Engineer: The target is a transcriptional repressor from Planctomycetota.

Target sequence: MREPPSANLRQRLRDVGLRATPARIAVARSLMMATGPLTHLEIAASLVATDVDKSTVFRVLQDLISAGLARRLDVGDHTWRYERASSIPTGPSGHAHPHLLCVDCGSVTCLADAKVELKVPRAVGDIEEVILKGHCQPCREANR

Starting binder: QRNERRIKRLYRMFMRLLRRVERNPAAMNRQVFLHGYRLYMRILKLLGDDNRRVKRELNRNFKRFVREYKRYLRRAAQ

Co-folded model of the target and the binder:
């Protein structure tokens, strides 16, 4: 995946009232390039060539969430993950699309094209997230 | 015992990835780096406090992996 142009990210940040600091651009770019939600440590590790540390990543993520550019996801493993807000699914039911949590490496993959049909009694309540547990393709290939 | 088998499997997966990118730098990219980072973090968590020698070895190998990622980032910036 090619990196998105910095000029586009600067304007998006300014449109929501955020100064386009290098740290904000770097974190926002990381989320746009991601194939699924990332932990703040994963984002910080990917920025190793910069001087943006993990505490700065965390603060920037809070700014992006408050501005509506990012959202936080809990997959049930006590670790927050973050994705860009435009990744919110618009499926027929209006629910978020399923995510696959890899039990080997802990990656979370968005399954935007997958269909999961659940028959639940109406009295159970509303389902907001569907989390599947399994093995991501890289971990499956490494075990072959 | 289960953790020991799981650690060995994850460590083999990580080392296979590291050797692949050292032999072929074009195989490194952001997604490959994140995969290796996740394996590294999972191995660290499973090792706990008791395996200082294995942790030192793992950390040395992870530094090699980070070096390959930094090389990728320099190429991508051109």
């Amino acid at each position: 995946m090619r990196e998105p142009p910095s000029a586009n990210l600067r304007q998006r940040l300014r449109d929501v009232g955020l100064r386009a600091t290098p740290a904000r651009i770097a974190v926002a770019r990381s989320l746009m390039m991601a194939t699924g939600p990332l932990t703040h440590l994963e984002i910080a590790a990917s920025l190793v060539a910069t001087d943006v540390d993990k505490s700065t990543v965390f603060r920037v993520l809070q700014d992006l969430i408050s501005a509506g550019l990012a959202r936080r996801l809990d997959v049930g493993d006590h670790t927050w993950r973050y994705e860009r807000a435009s990744s919110i699914p618009t499926g027929p039911s209006g629910h978020a699309h399923p995510h696959l949590l890899c039990v080997d490496c802990g990656s979370v993959t968005c399954l935007a094209d997958a269909k999961v049909e659940l028959k639940v009694p109406r009295a159970v309540g509303d389902i907001e997230e569907v989390i599947l547990k399994g093995h991501c393709q890289p971990c499956r290939e490494a075990n072959r | 015992q289960r953790n020991e088998r799981r650690i060995k499997r994850l460590y083999r997966m990580f080392m296979r990835l590291l050797r692949r990118v050292e032999r072929n730098p074009a195989a490194m990219n952001r997604q490959v780096f994140l995969h290796g980072y996740r394996l590294y973090m999972r191995i660290l968590k499973l090792l706990g406090d008791d395996n200082r020698r294995v942790k030192r070895e793992l950390n040395r190998n992870f530094k090699r992996f980070v070096r390959e990622y930094k090389r990728y980032l320099r190429r991508a910036a051109q």

All structures here, and all verdicts on whether binding rises, falls or holds, are computed rather than measured.

What does the first step, R9K+Q31N, do to the binder?

Analyst: Computed binding stays about level, so the start remains the working design. Lysine keeps the positive charge at binder position 9, and with it the salt bridge to target D104. Binder Q31 only grazes target M33 and T35, and the shorter asparagine grazes just T35.

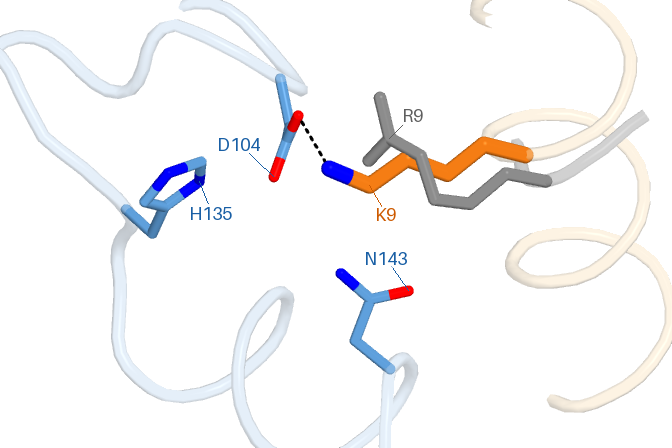
R9K beside target D104, H135 and N143, with the old side chain gray, the new one orange and target residues blue. Each close-up shows one of several predicted models, with close polar atoms joined by dashes; the description keeps to bonds found in a majority of the models.

Engineer: What about R9K+M13S?

Analyst: It ranks about the same and is not kept. Binder position 9 trades its salt bridge with target D104 for a hydrogen bond to N143. Serine gives up most of the methionine's contact with target C139 and A142. These contacts from the binder's first helix seem able to rearrange at little net cost.

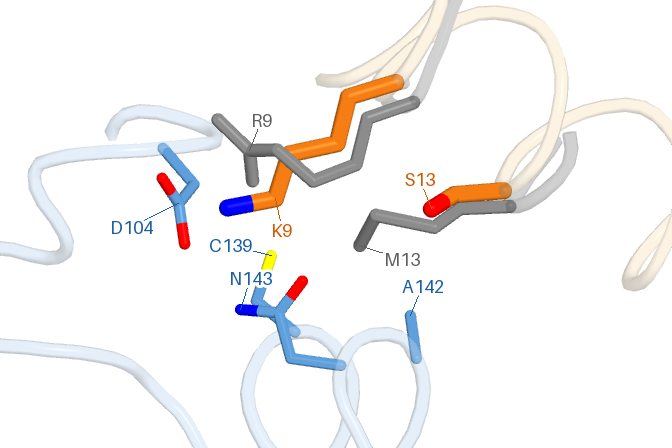
R9K+M13S with target D104, C139, A142 and N143.

Engineer: How does Q31L+R38Q fare?

Analyst: It is predicted to bind more weakly, so both swaps are dropped. Binder R38, on the second helix, lies against target E42, C105 and S107 and forms a salt bridge with E42. Glutamine keeps those neighbours but offers a neutral hydrogen bond instead, while the new leucine settles against target T35. Neither swap can be blamed alone.

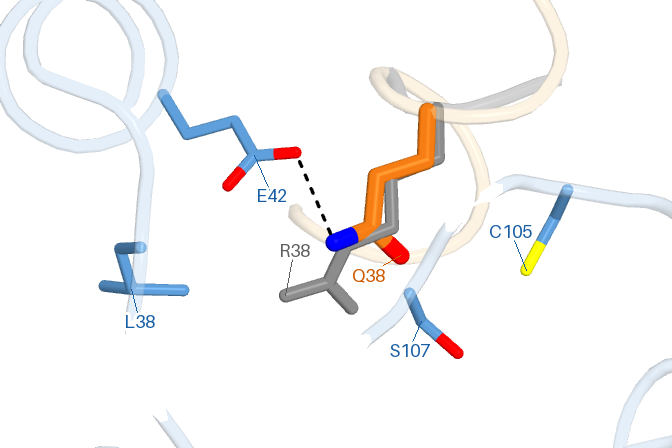
R38Q among target L38, E42, C105 and S107.

Engineer: And R30M+Y37F?

Analyst: The modelled interaction gets stronger, and this becomes the working design. Binder R30 hydrogen-bonds to the backbone of target S30, whereas methionine rests against target M33, A34 and S46. Phenylalanine keeps the tyrosine's contacts with target L41, E42 and A45. Binder Q31 also gains a hydrogen bond to the target's M33 backbone. Less polar side chains plausibly suit these partly hydrophobic patches, though the credit belongs to the pair.

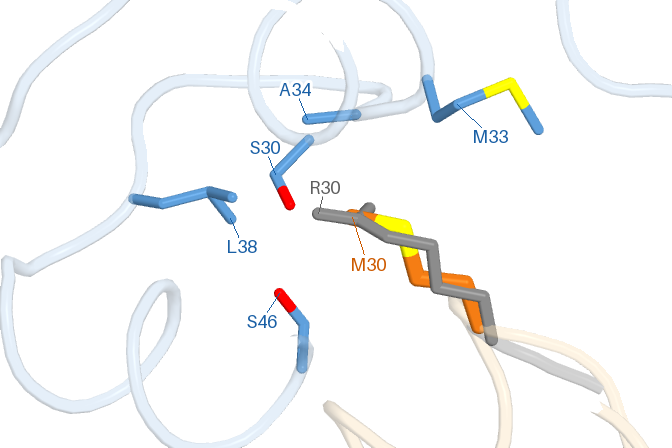
R30M with target S30, M33, A34, L38 and S46.

Engineer: What happens with R38P+K70T?

Analyst: Computed binding goes down sharply, and the pair is discarded. Proline loses the salt bridge to target E42 and hardly reaches C105, while threonine, on the binder's third helix, loosens the contact with target V48. Proline also lacks the backbone hydrogen that a helix needs, so it may distort the second helix.

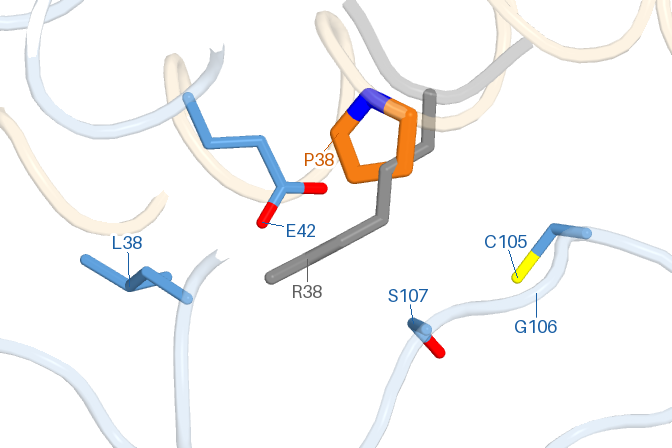
R38P near target L38, E42, C105, G106 and S107.

Engineer: Where does Q1N+R16K rank?

Analyst: About level with the working design, which stays. Binder position 1 sits in a loop and has no steady target contact with either residue. Lysine loses the arginine's hydrogen bond to the backbone of target A142 and only brushes E141 and A142, suggesting that this bond is dispensable.

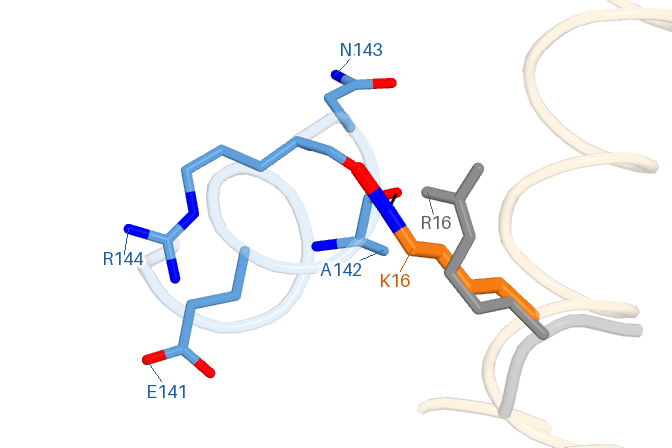
R16K beside target E141, A142, N143 and R144.

Engineer: What does R16K+R38S give?

Analyst: Expected affinity is essentially unchanged, and neither swap is adopted. Here the lysine hydrogen-bonds to the backbone of target A142 and R144. Serine replaces the salt bridge to target E42 with a hydrogen bond and still touches C105. The bridge appears not to be essential, although new contacts elsewhere, such as binder L39 with target C105, may compensate.

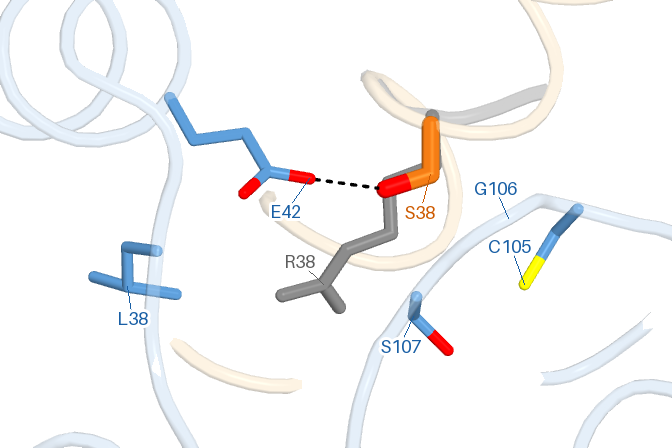
R38S with target L38, E42, C105, G106 and S107.

Engineer: How about F33E+R38Q?

Analyst: That ranks far lower and is set aside. Binder F33 covers target A45, but glutamate scarcely meets A45 or S46. Glutamine again hydrogen-bonds to target E42 in place of the salt bridge. A charged group is probably a poor partner for alanine's methyl group, but R38Q also appears in an earlier loss and may contribute.

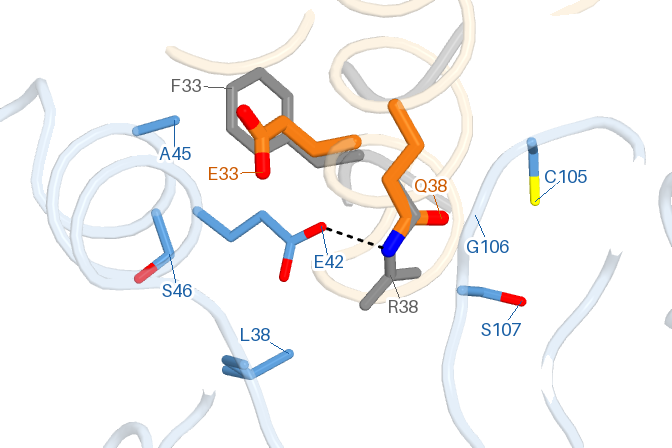
F33E+R38Q with target residues including E42, A45, S46 and C105.

Engineer: And Q31S+R38L?

Analyst: The modelled interaction holds about steady, so the working design stands. Serine loses the glutamine's hydrogen bond to the backbone of target M33. Leucine cannot form a salt bridge, yet it still lies against target E42, C105 and S107. A helix-friendly side chain covering that patch may serve about as well as a charged one.

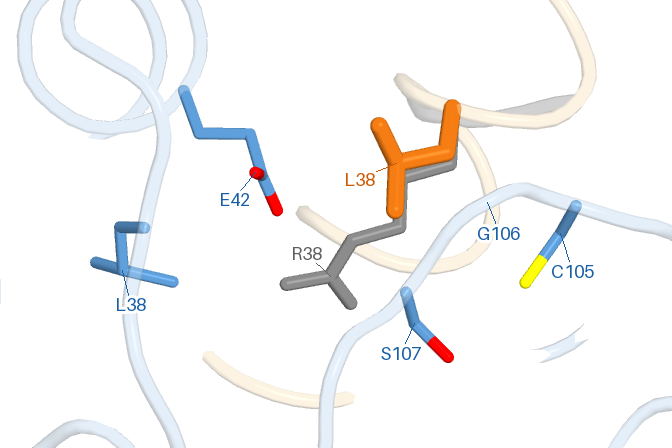
R38L among target L38, E42, C105, G106 and S107.

Engineer: What comes of R16K+Q31N?

Analyst: This pair is predicted to bind more tightly, and both swaps join the working design. Asparagine hydrogen-bonds to the backbone of target M33 and T35, where glutamine bonds only to M33. Lysine gives up the bond to target A142. The shorter amide may fit this stretch of target backbone better, but Q31N brought no gain alongside R9K in the starting binder, so any benefit seems to depend on context.

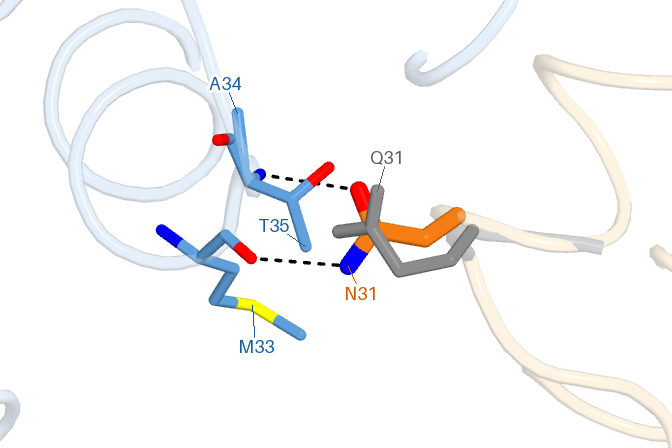
Q31N beside target M33, A34 and T35.

Engineer: What is the effect of F37M+K70I?

Analyst: It is expected to reduce affinity and is not carried forward. Methionine still meets target E42 and A45 but misses L41, which the ring reaches. Isoleucine only skims target V48, and binder V66 loses its contact there too. Thinner packing at either site could explain the drop.

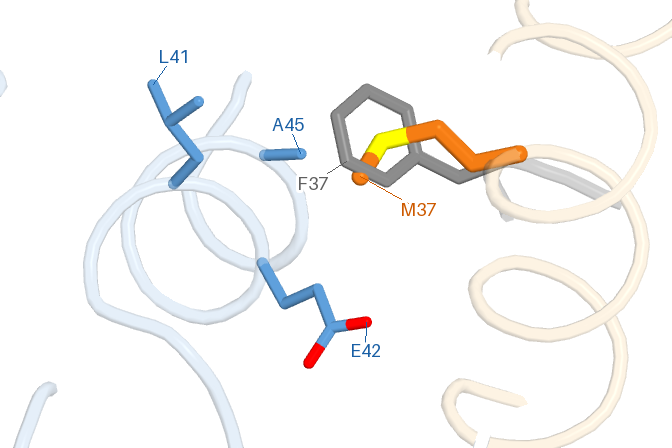
F37M with target L41, E42 and A45.

Engineer: How does M30H+F37Y compare?

Analyst: It ranks lower, so binder M30 and F37 stay. Histidine hydrogen-bonds to the backbone of target S30 and keeps M33 and A34 as neighbours, but loses S46. Tyrosine touches the same target residues as phenylalanine. This step adds polarity where R30M+Y37F removed it, supporting a preference for nonpolar side chains at one or both positions.

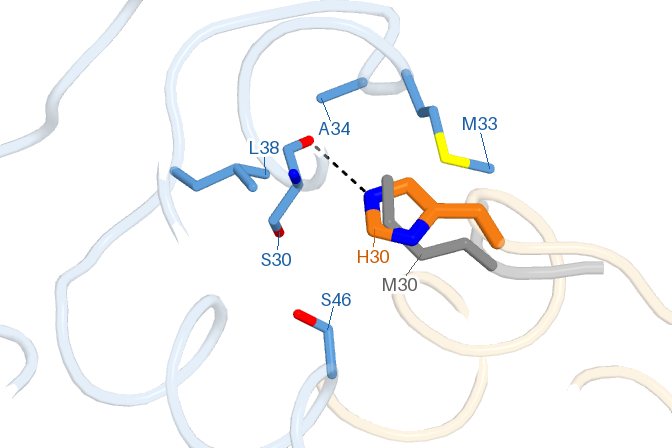
M30H near target S30, M33, A34, L38 and S46.

Engineer: What about F33Y+L73N?

Analyst: Computed binding hardly moves, and the working design is unchanged. Tyrosine covers target A45 as phenylalanine does, so binder position 33 seems to tolerate a hydroxyl when the ring remains. Asparagine makes firmer contact with target A49 than leucine does, with no evident benefit.

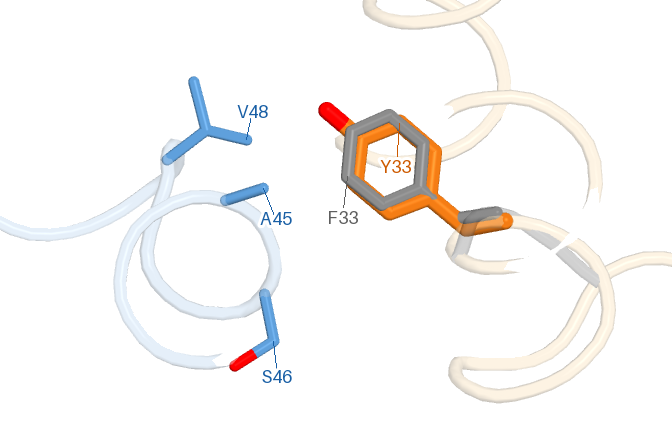
F33Y beside target A45, S46 and V48.

Engineer: And L10W+Y69F?

Analyst: The modelled interaction gets much weaker, and the pair is rejected. Phenylalanine still rests against target S46 and V48, but lacks the hydroxyl through which binder Y69 bonds to the S46 backbone. That bond may help anchor the third helix. Tryptophan, like the leucine before it, only grazes target D104, though its bulk could do harm that the contacts do not show.

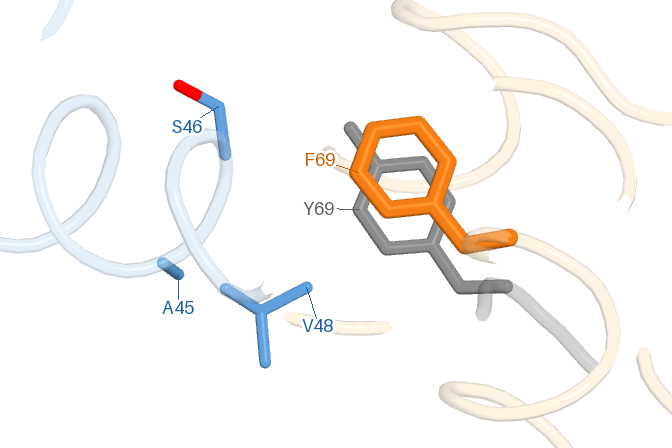
Y69F with target A45, S46 and V48.

Engineer: Where does F33N+V66Y land?

Analyst: It ranks far lower, so neither swap stays. Asparagine largely loses the ring's contact with target A45, while tyrosine meets target V48 as valine does. Binder N31 also loses its hydrogen bonds to the target backbone. As with F33E, replacing the ring with a smaller polar group accompanies a large loss, though the bulkier residue at binder position 66 may share the blame.

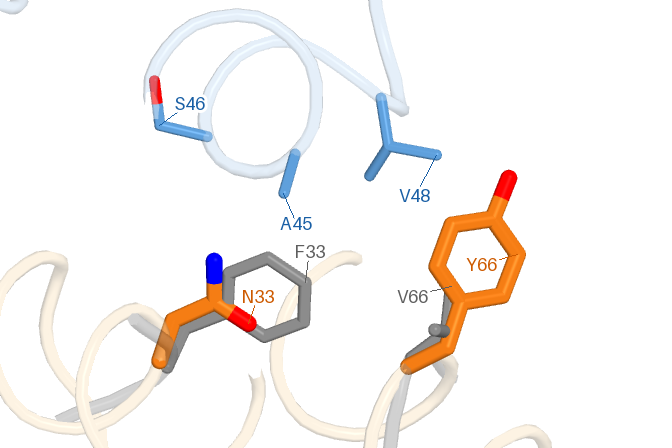
F33N+V66Y near target A45, S46 and V48.

Engineer: What does M30N+R38H do?

Analyst: It is predicted to bind much more weakly and is dropped. Methionine spans target S30, M33, A34 and S46, whereas asparagine keeps only M33, and neighbouring binder N31 loses its bonds to the target backbone. Histidine keeps the arginine's neighbours but trades the salt bridge with target E42 for a hydrogen bond. Since other steps lose that bridge harmlessly, disruption around binder positions 30 and 31 is the likelier cause.

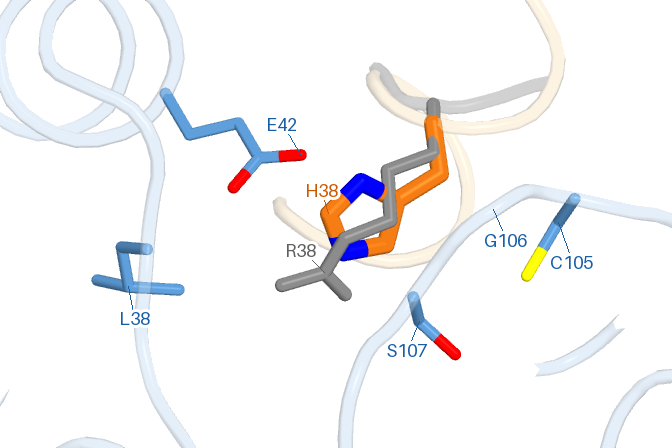
R38H among target L38, E42, C105, G106 and S107.

Engineer: How does L34F+R38P fare?

Analyst: Computed binding goes down steeply, and the working design stays. Binder L34 touches target L38 and E42, while phenylalanine leaves E42 and reaches target A34 and S46, both of which binder M30 loses. Proline keeps only a contact with target E42, without the salt bridge. The ring may crowd out the methionine, and proline may again strain the helix.

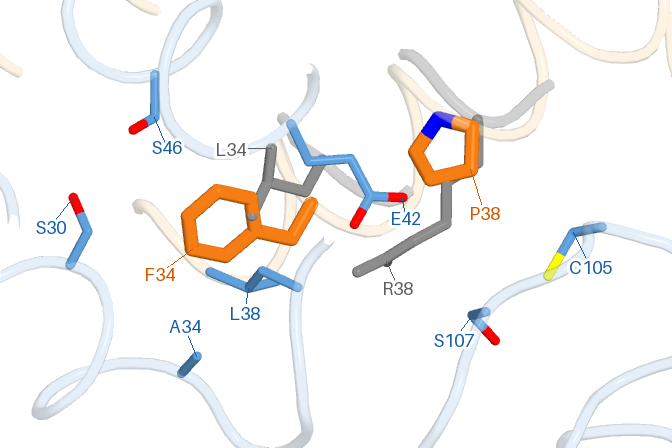
L34F+R38P with target residues including A34, L38, E42, S46 and C105.

Engineer: Which design comes out best overall?

Analyst: The one carrying R16K+R30M+Q31N+Y37F. It ranks higher than the start, and its interface is predicted with confidence.

Final binder: QRNERRIKRLYRMFMKLLRRVERNPAAMNMNVFLHGFRLYMRILKLLGDDNRRVKRELNRNFKRFVREYKRYLRRAAQ

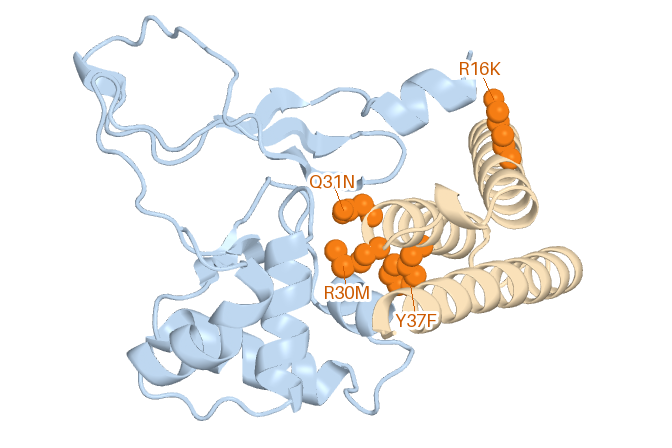
The whole final complex, with the target pale blue, the binder pale orange and side chains that differ from the start as orange spheres.

Engineer: So what does this target want from a binder?

Analyst: The predictions favor an interface carried by the binder's second helix, although paired swaps make each position's role an inference. They favor methionine at binder position 30 against target M33, A34 and S46, and beside it asparagine at 31, bonding to the target backbone. Binder position 33 suits an aromatic ring over target A45, and 37 suits phenylalanine reaching target L41. Leucine is the safer choice at binder position 34. Position 38 is more permissive, with arginine, leucine or serine acceptable beside target E42 and C105.

On the third helix, the predictions favor keeping binder Y69 for its hydrogen bond to the backbone of target S46, with binder V66 and K70 against target V48. The first helix's contacts around target D104 and A142 look more adjustable.

The binder changes to avoid are those that accompany weaker predicted binding: proline in the second helix, polar residues at 30, loss of the ring at 33 or 37, loss of the hydroxyl at 69, and possibly extra bulk at 10, 34 or 66, or glutamine or histidine at 38.